# Molecular recognition of a lasso peptide biosynthesis B2 protein by a minibinder

The surface that this binder covers, on the lasso peptide biosynthesis B2 protein from Spirulina, is built around strands that present isoleucine, methionine and serine side chains. It extends into an aromatic loop near the C-terminus and onto nearby helices and loops.

Target sequence: MTWGQKWRTLRGFSRQDWGWFCLAYGLLPVVAVLLQWGGLRRTQGLLARYPLPKVDRPIAVPRLAAMVMLADRYSRPWSNCLRRSLLLLYLLQRYRITASLKIGMRRHRGVMESHAWVEWQGKVLGDRADLVETYQVFQPFK

The 73-residue starting minibinder: MKIKITAKELARFFLFGLSNNGNFEIKGKSVKLKGKTEYTYEEAKKHVNKLDADDLVEYVKKQADKFGIEIVD

Modelled complex:
Amino acid sequence: MTWGQKWRTLRGFSRQDWGWFCLAYGLLPVVAVLLQWGGLRRTQGLLARYPLPKVDRPIAVPRLAAMVMLADRYSRPWSNCLRRSLLLLYLLQRYRITASLKIGMRRHRGVMESHAWVEWQGKVLGDRADLVETYQVFQPFK
Amino acid sequence: MKIKITAKELARFFLFGLSNNGNFEIKGKSVKLKGKTEYTYEEAKKHVNKLDADDLVEYVKKQADKFGIEIVD
Repeated sequence: MTWGQKWRTLRGFSRQDWGWFCLAYGLLPVVAVLLQWGGLRRTQGLLARYPLPKVDRPIAVPRLAAMVMLADRYSRPWSNCLRRSLLLLYLLQRYRITASLKIGMRRHRGVMESHAWVEWQGKVLGDRADLVETYQVFQPFK
Repeated sequence: MKIKITAKELARFFLFGLSNNGNFEIKGKSVKLKGKTEYTYEEAKKHVNKLDADDLVEYVKKQADKFGIEIVD
């Protein structure tokens, strides 16, 4: 991302966008550390056990997903698909929205690639729409 | 070429890939993790040996045949 693109993106943020971006930016490292030390199952368990306070209002779900994706991009070199997917699920839970973690593997140009993403109402949130078609999807963990 | 790996090792590489943006490549007796550093296979195993990926073992066993990966135990 160029400096000018970063500036235009920031100037377009509502107060809610800033809140989501900052919250995601701060929590992504926490999720990353939990994954490194506890693995996938323990991290999911901890996130379920310590939820954020609920907020009862409608939101633009794709916008929340976009803010999580953007926060993950700005966290280079620590960016990764699994931590942003788990964080997105965690933030959606705050608004009483249930979505599904999907993980998958493919072989592309001789390289094994793995990916994690979130699906809600049959749609991929904040990631490429063609992921369902390009990866061999594993049964999701709970 | 057929890649010979244990199910636990493959599961650890898979979890490592998910946590580090999805790439590993097996090149004969070496592994390239995330496209940056090429390790010997044994060194690469050491990098992932603390990861708890036991939940992924059965899943990666099912996928190994699809991707030409030979599970050796």

Nothing here rests on measurement, since all structures and outcomes are computed. Each mutant is made from the best design so far, called the template, and is compared with it. Substitutions are always in the binder, and target residues are identified as such.

At the start, the binder's first helix sets F14 and L18 against the target's strands, and its F24 pairs backbone to backbone with target M112. Its third helix runs along target F138 and F141, with D55 forming a salt bridge to target R41.

## The third helix and the aromatic loop

All told, the N23K, Y59Q and Q63Y mutant is predicted to bind the target more strongly. K23, in the second strand, adds a salt bridge to target E113, which the neutral asparagine could not make. In the third helix, Q59 gives up the tyrosine's contact with target F141 but hydrogen-bonds to the backbone of target Q139, while Y63 covers target Q136 as well as F138. Any of these could account for the gain, and all three enter the template.

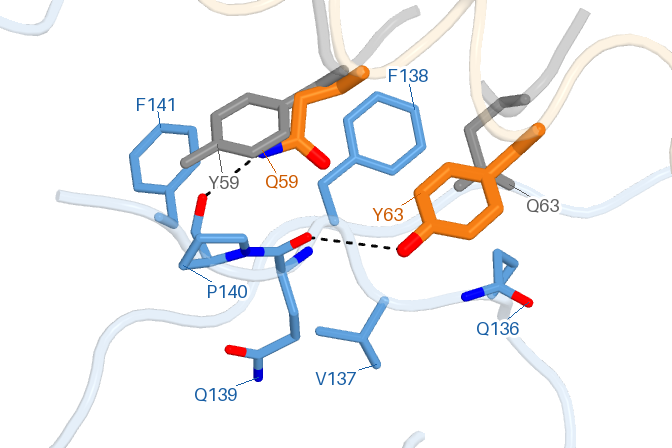
Y59Q and Q63Y beside target residues Q136 to F141, with old side chains in gray, new ones in orange and the target's residues in blue. Throughout, dashed lines are the polar contacts of just the one model drawn; only those that persist from model to model count as bonds in the text.

When K50Y is introduced into the template, predicted binding is left essentially unchanged. The lysine, in the third helix, only grazes target Q36, whereas the tyrosine lies against target L35 and L82 and makes a backbone hydrogen bond with target L40. The binder's N21, however, loses its hydrogen bonds to the backbone of target S79 and C81, which may cancel the benefit. The template keeps K50.

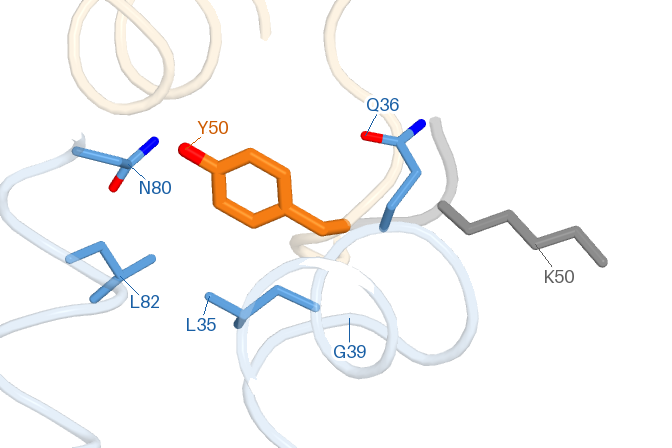
K50Y near target L35, Q36 and L82, with the old binder laid onto the new pose.

With G17N, N49L and Y63L, the modelled hold of the binder on the target loosens. Position 17, in the first helix, still just brushes target S114, and loop position 49 has no lasting partner before or after. L63 meets target Q136 and F138, as the tyrosine does, but the salt bridge from D55 to target R41 disappears. That loss or the missing aromatic ring may be responsible, and the mutant is set aside.

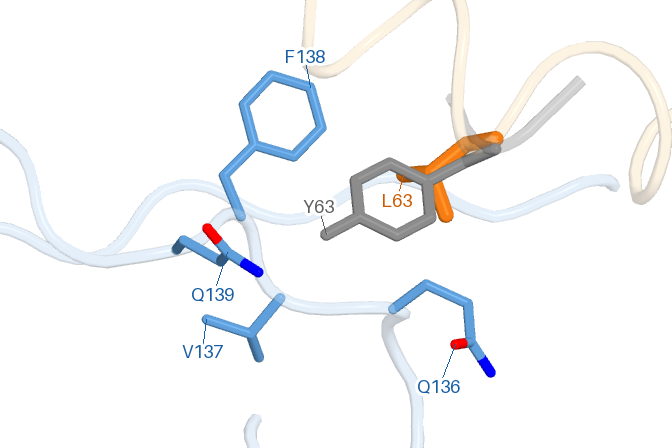
Y63L beside target Q136 and F138.

## The first helix and the target's strands

Modelling F14Y suggests poorer binding to the target. F14 nestles among target I103, G104, M105, S114 and F138. The tyrosine keeps M105 and F138 and reaches target M112, but leaves the other partners, and N21 again loses its bonds to the target's backbone. A new salt bridge from D54 to target R41 does not make up the difference. The added hydroxyl probably fits this largely nonpolar site badly, and F14 stays.

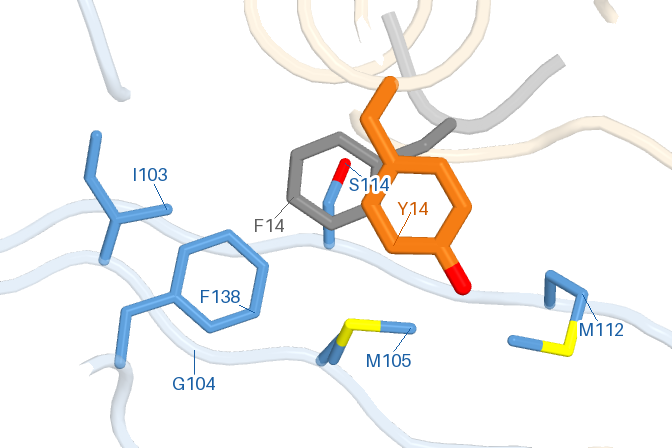
F14Y among target I103, M105, M112, S114 and F138.

The expectation for F14K with F67Y is that binding weakens greatly. The binder cannot be placed reliably on the target, so there are no new contacts to interpret. In the template, both phenylalanines touch target M105, and F67, in the third helix, also meets target R106, M112 and Q136. Burying a lysine's charge is a plausible cause, though the tyrosine may contribute. Neither is kept.

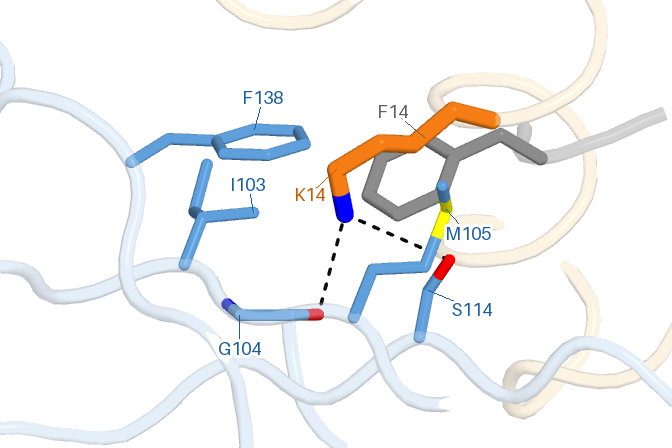
F14K with target I103, G104, M105, S114 and F138.

## In and around the third helix

Overall, the I3D, L51I and Q59E mutant is computed to bind much as the template does. D3, in the first strand, turns a marginal contact with target R107 into a salt bridge, and position 51 remains without a regular partner. E59 reproduces the glutamine's contacts with target F138 and Q139. L56 loses touch with target F138, possibly offsetting the new charge pair, and the template stands.

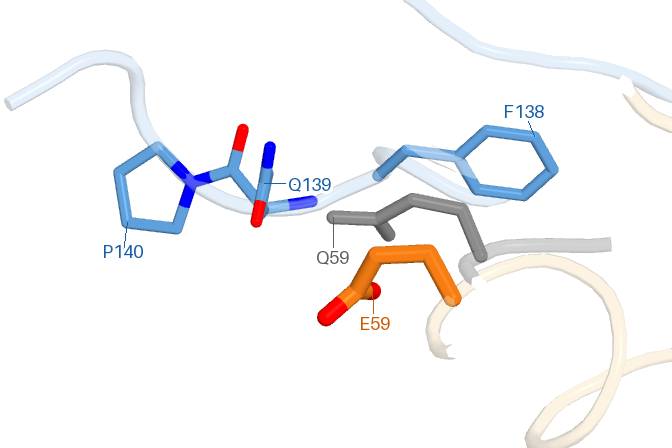
Q59E beside target F138, Q139 and P140.

When L51E is introduced alone, predicted binding is greatly improved. Neither leucine nor glutamate at this third-helix position engages the target consistently, so the effect appears indirect. In the binder, L10 now reaches target M105, the N20 backbone bonds to target N80, and D52 meets target F141, while N21 releases the target's backbone. Replacing a nonpolar side chain with a charged one may favor a different seating of the binder. E51 is carried forward.

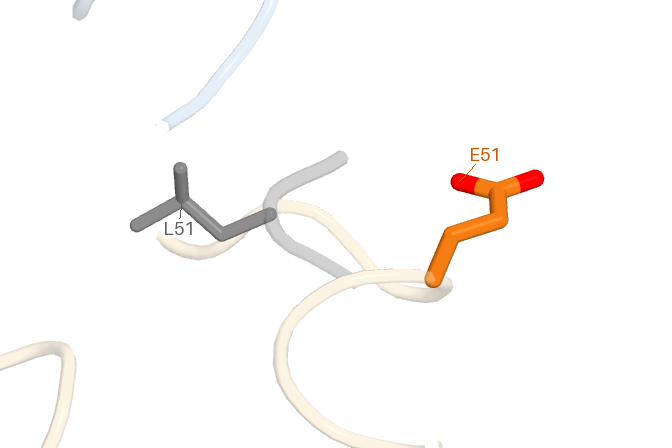
L51E, with the old binder laid onto the new pose and no target residue close enough to be drawn.

With E25V, N49P and V60M, the binder's predicted hold is about the same. V25, in the second strand, settles against target V111, and the longer M60, in the third helix, reaches target M105 in addition to F138. P49 stays beside target G39 but lacks the asparagine's hydrogen bond to the backbone of target G38. The added nonpolar contact brings no net advantage, and the substitutions are dropped.

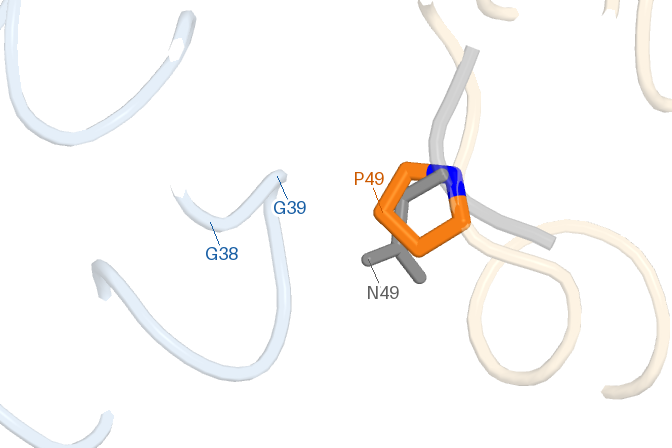
N49P beside target G38 and G39.

## Around the target's serine and methionines

Modelling F14A, S19Y and D55S together suggests poorer binding. Alanine retains target M105 but cannot span the site that the phenylalanine fills, and S55 forfeits the salt bridge to target R41. Y19, in the first helix, does more than the serine it replaces, lying against target L82 and bonding to the backbone of target L40. The losses seem to outweigh these additions, and the template is retained.

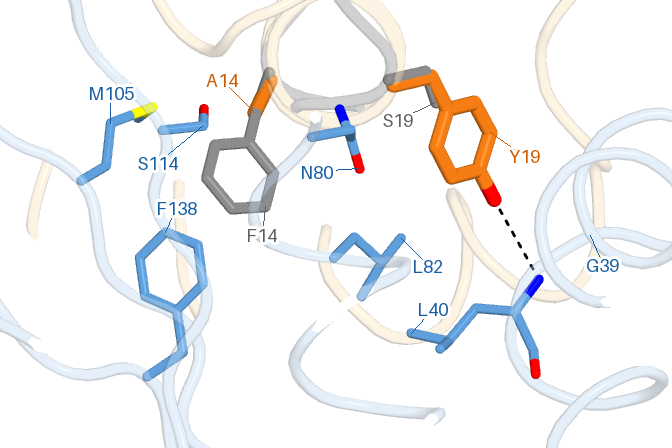
F14A and S19Y with target L40, N80, L82, M105 and F138.

The prediction for G17E with I69M is weaker binding. Direct contacts do little to explain it, since E17 only skims target S114, as the glycine does, and M69, in the fifth strand, keeps the isoleucine's contact with target M112. The loop after the first helix does change partners: N20 and G22 lose their backbone bonds to target N80 and S114, respectively, while N21 regains its earlier ones. Both substitutions are discarded.

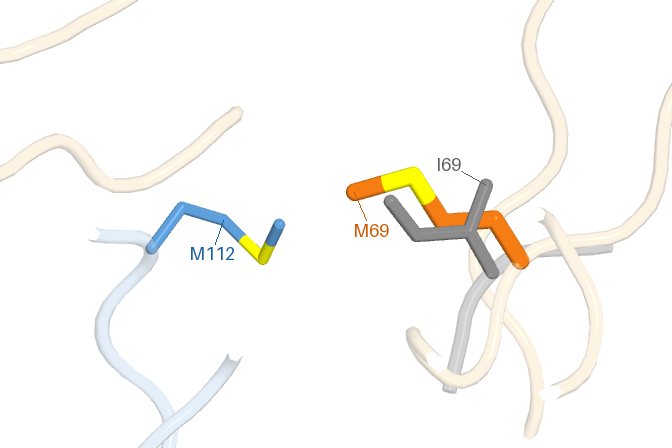
I69M beside target M112.

All told, the I3A, F14Y and L18S mutant is predicted to bind far more weakly. L18 normally fills a space lined by target L82, I103, S114, H115 and A116, and the small, polar serine offers only a hydrogen bond to S114. Y14 keeps most of the phenylalanine's neighbors, and A3 loses a faint contact with target R107. Removing the leucine is probably costly, although F14Y is unfavorable by itself in an earlier template. None is adopted.

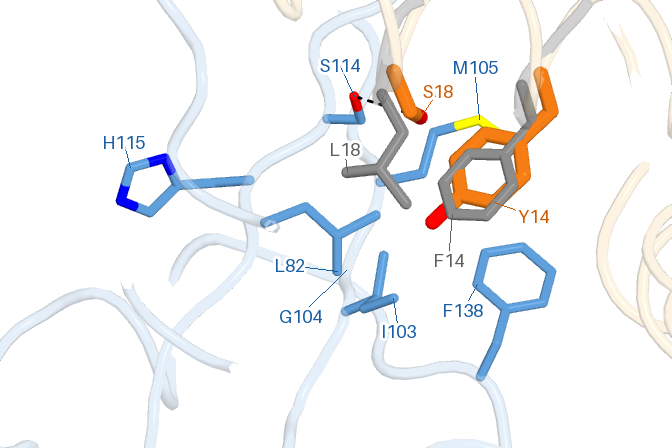
F14Y and L18S among target L82, I103, M105, S114, H115 and F138.

When F14H, N20S and Q59H are introduced into the template, computed binding is weakened. H14 loses target G104 but hydrogen-bonds to target S114, and H59 adds target P140 to the glutamine's contacts. In the loop, S20 lacks the backbone bond that N20 makes to target N80, and elsewhere D52 parts from target F141. The cost cannot be assigned to any one substitution, and the template stays as it is.

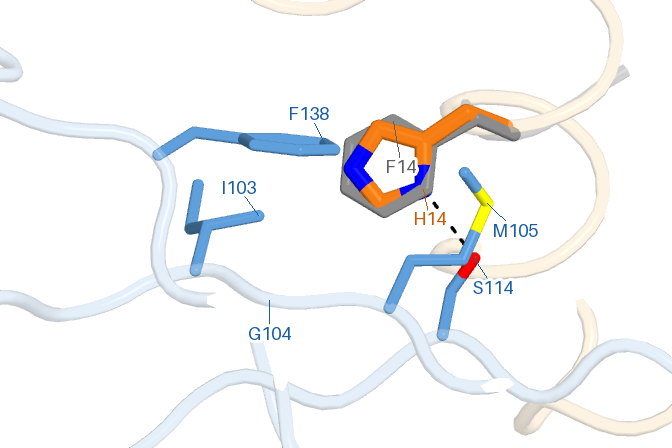
F14H among target I103, G104, M105, S114 and F138.

With G17A, the modelled hold on the target is essentially unchanged. Alanine, like glycine, makes only glancing contact with target S114, although F24 now reaches target M105. A methyl group seems tolerable here, whereas the larger asparagine and glutamate each appear in mutants predicted to be weaker. This mutant does not replace the template.

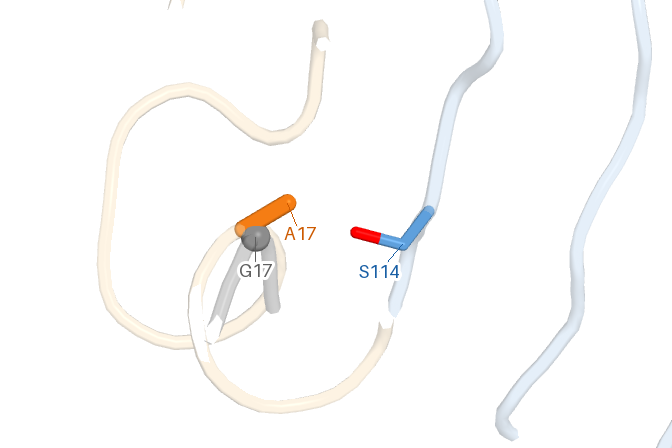
G17A beside target S114.

Modelling R12Y, G17A and T37K together suggests better binding. Neither position 12, in the first helix, nor position 37, in the fourth strand, has a lasting target partner before or after, and A17 remains at the fringe of target S114. F24 again gains target M105, and L56 shifts from target F141 to I103. Because G17A alone is neutral, the gain appears to need at least one of the other substitutions, perhaps acting through the binder's own fold. All three join the template.

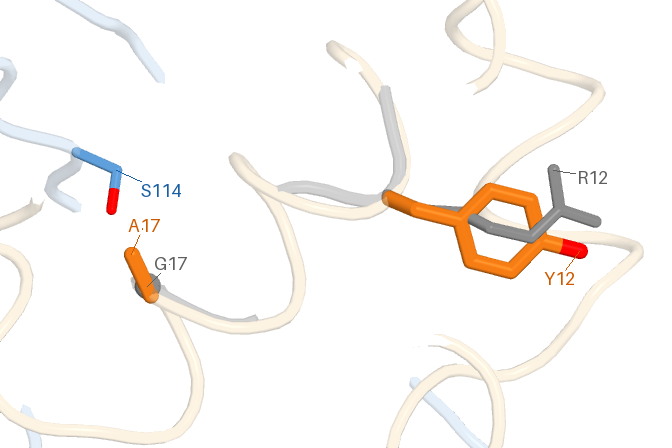
G17A and R12Y, shown with target S114.

## Across the strands and the C-terminal loop

The expectation for F14Y, F24H and Q59L is a large loss of binding. Y14 keeps the phenylalanine's partners and even bonds to the backbone of target G104, but L10 and L18 lose contact with target M105 and I103, respectively. H24 preserves the backbone pairing with target M112, yet its more polar ring leaves target M105. L59 has no polar group to hydrogen-bond with the backbone of target Q139. These losses probably add up, and the mutant is set aside.

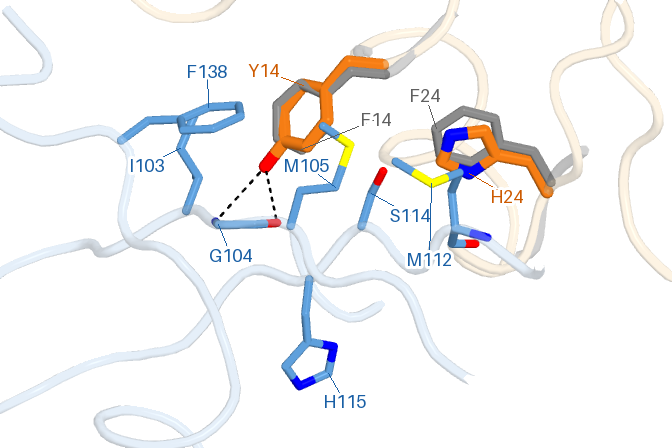
F14Y and F24H with target I103, G104, M105, M112 and S114.

Taken as a whole, the D55L and F67V mutant is predicted to bind about as well as the template. L55 exchanges the salt bridge with target R41 for simple packing against that residue. V67 loses target Q136 but keeps target M105, R106 and M112, along with its backbone bond to target R107. In this combination, neither the charge nor the ring seems indispensable, though the template retains both.

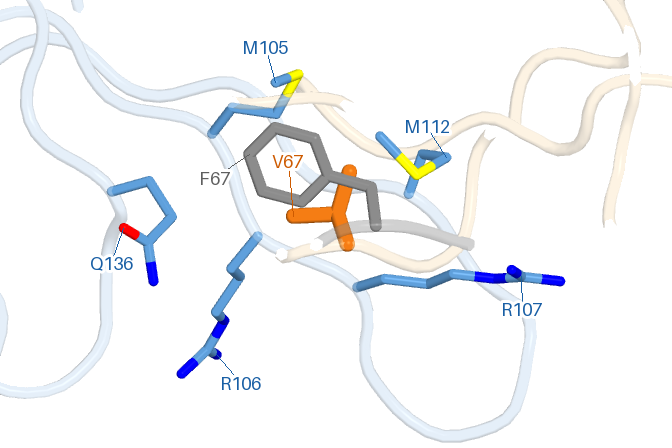
F67V among target M105, R106, R107, M112 and Q136.

When F14H and Q59E are introduced together, predicted binding is improved. H14 gives up target I103 and G104, but remains against target M105 and F138 and hydrogen-bonds to target S114. E59 preserves the glutamine's contacts and adds a salt bridge to target K142. Each substitution has appeared before without a gain, with different companions and in a different template, and the earlier E59 lacks this salt bridge. Their value therefore seems to depend on context. Both are carried forward.

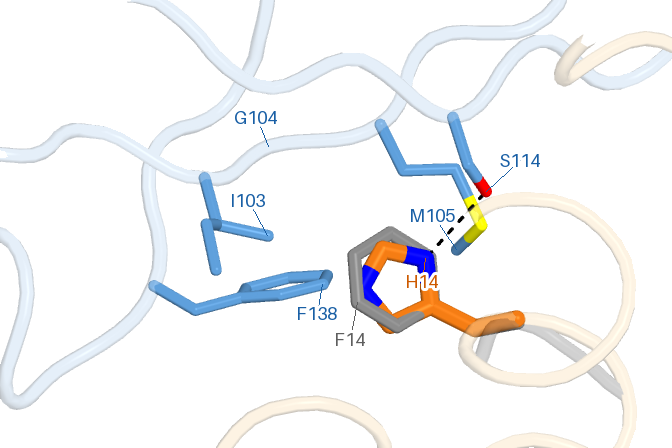
F14H with target I103, G104, M105, S114 and F138.

## The interface as a whole

This last mutant is the best design overall, with a confidently modelled interface and far better predicted binding than the starting minibinder. It differs from the start by R12Y, F14H, G17A, N23K, T37K, L51E, Y59E and Q63Y.

Final sequence: MKIKITAKELAYFHLFALSNNGKFEIKGKSVKLKGKKEYTYEEAKKHVNKEDADDLVEEVKKYADKFGIEIVD

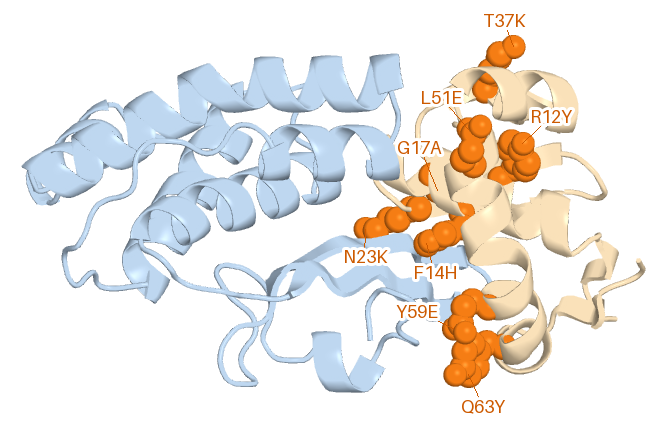
The whole final complex, with the target in pale blue, the binder in pale orange and the side chains that differ from the start as orange spheres.

The predictions favor a mostly nonpolar cover over the target's strands. Leucine at binder position 18 fills the space by target L82 and I103, while L10, F24, F67 and I69 gather around target M105 and M112, with valine apparently tolerated at 67. Position 14 suits a ring without a hydroxyl: phenylalanine or, in the final setting, a histidine that bonds to target S114. Backbone hydrogen bonds from N20, G22 and F24 border this patch.

Along the third helix, the favored arrangement places L56, V60 and Y63 against target F138, with glutamate at 59 reaching both the Q139 backbone and K142 of the target. D52 and D55 engage the region of target R41. Positions away from the target also matter. Glutamate at 51 gives the clearest predicted gain from a single substitution, and Y12, A17 and K37 help as a group.

The predictions argue most directly against tyrosine at 14. With less certainty, because these occur only in combinations, they also disfavor lysine or alanine at 14, larger polar side chains at 17, serine at 18, histidine at 24, and leucine at 59 or 63.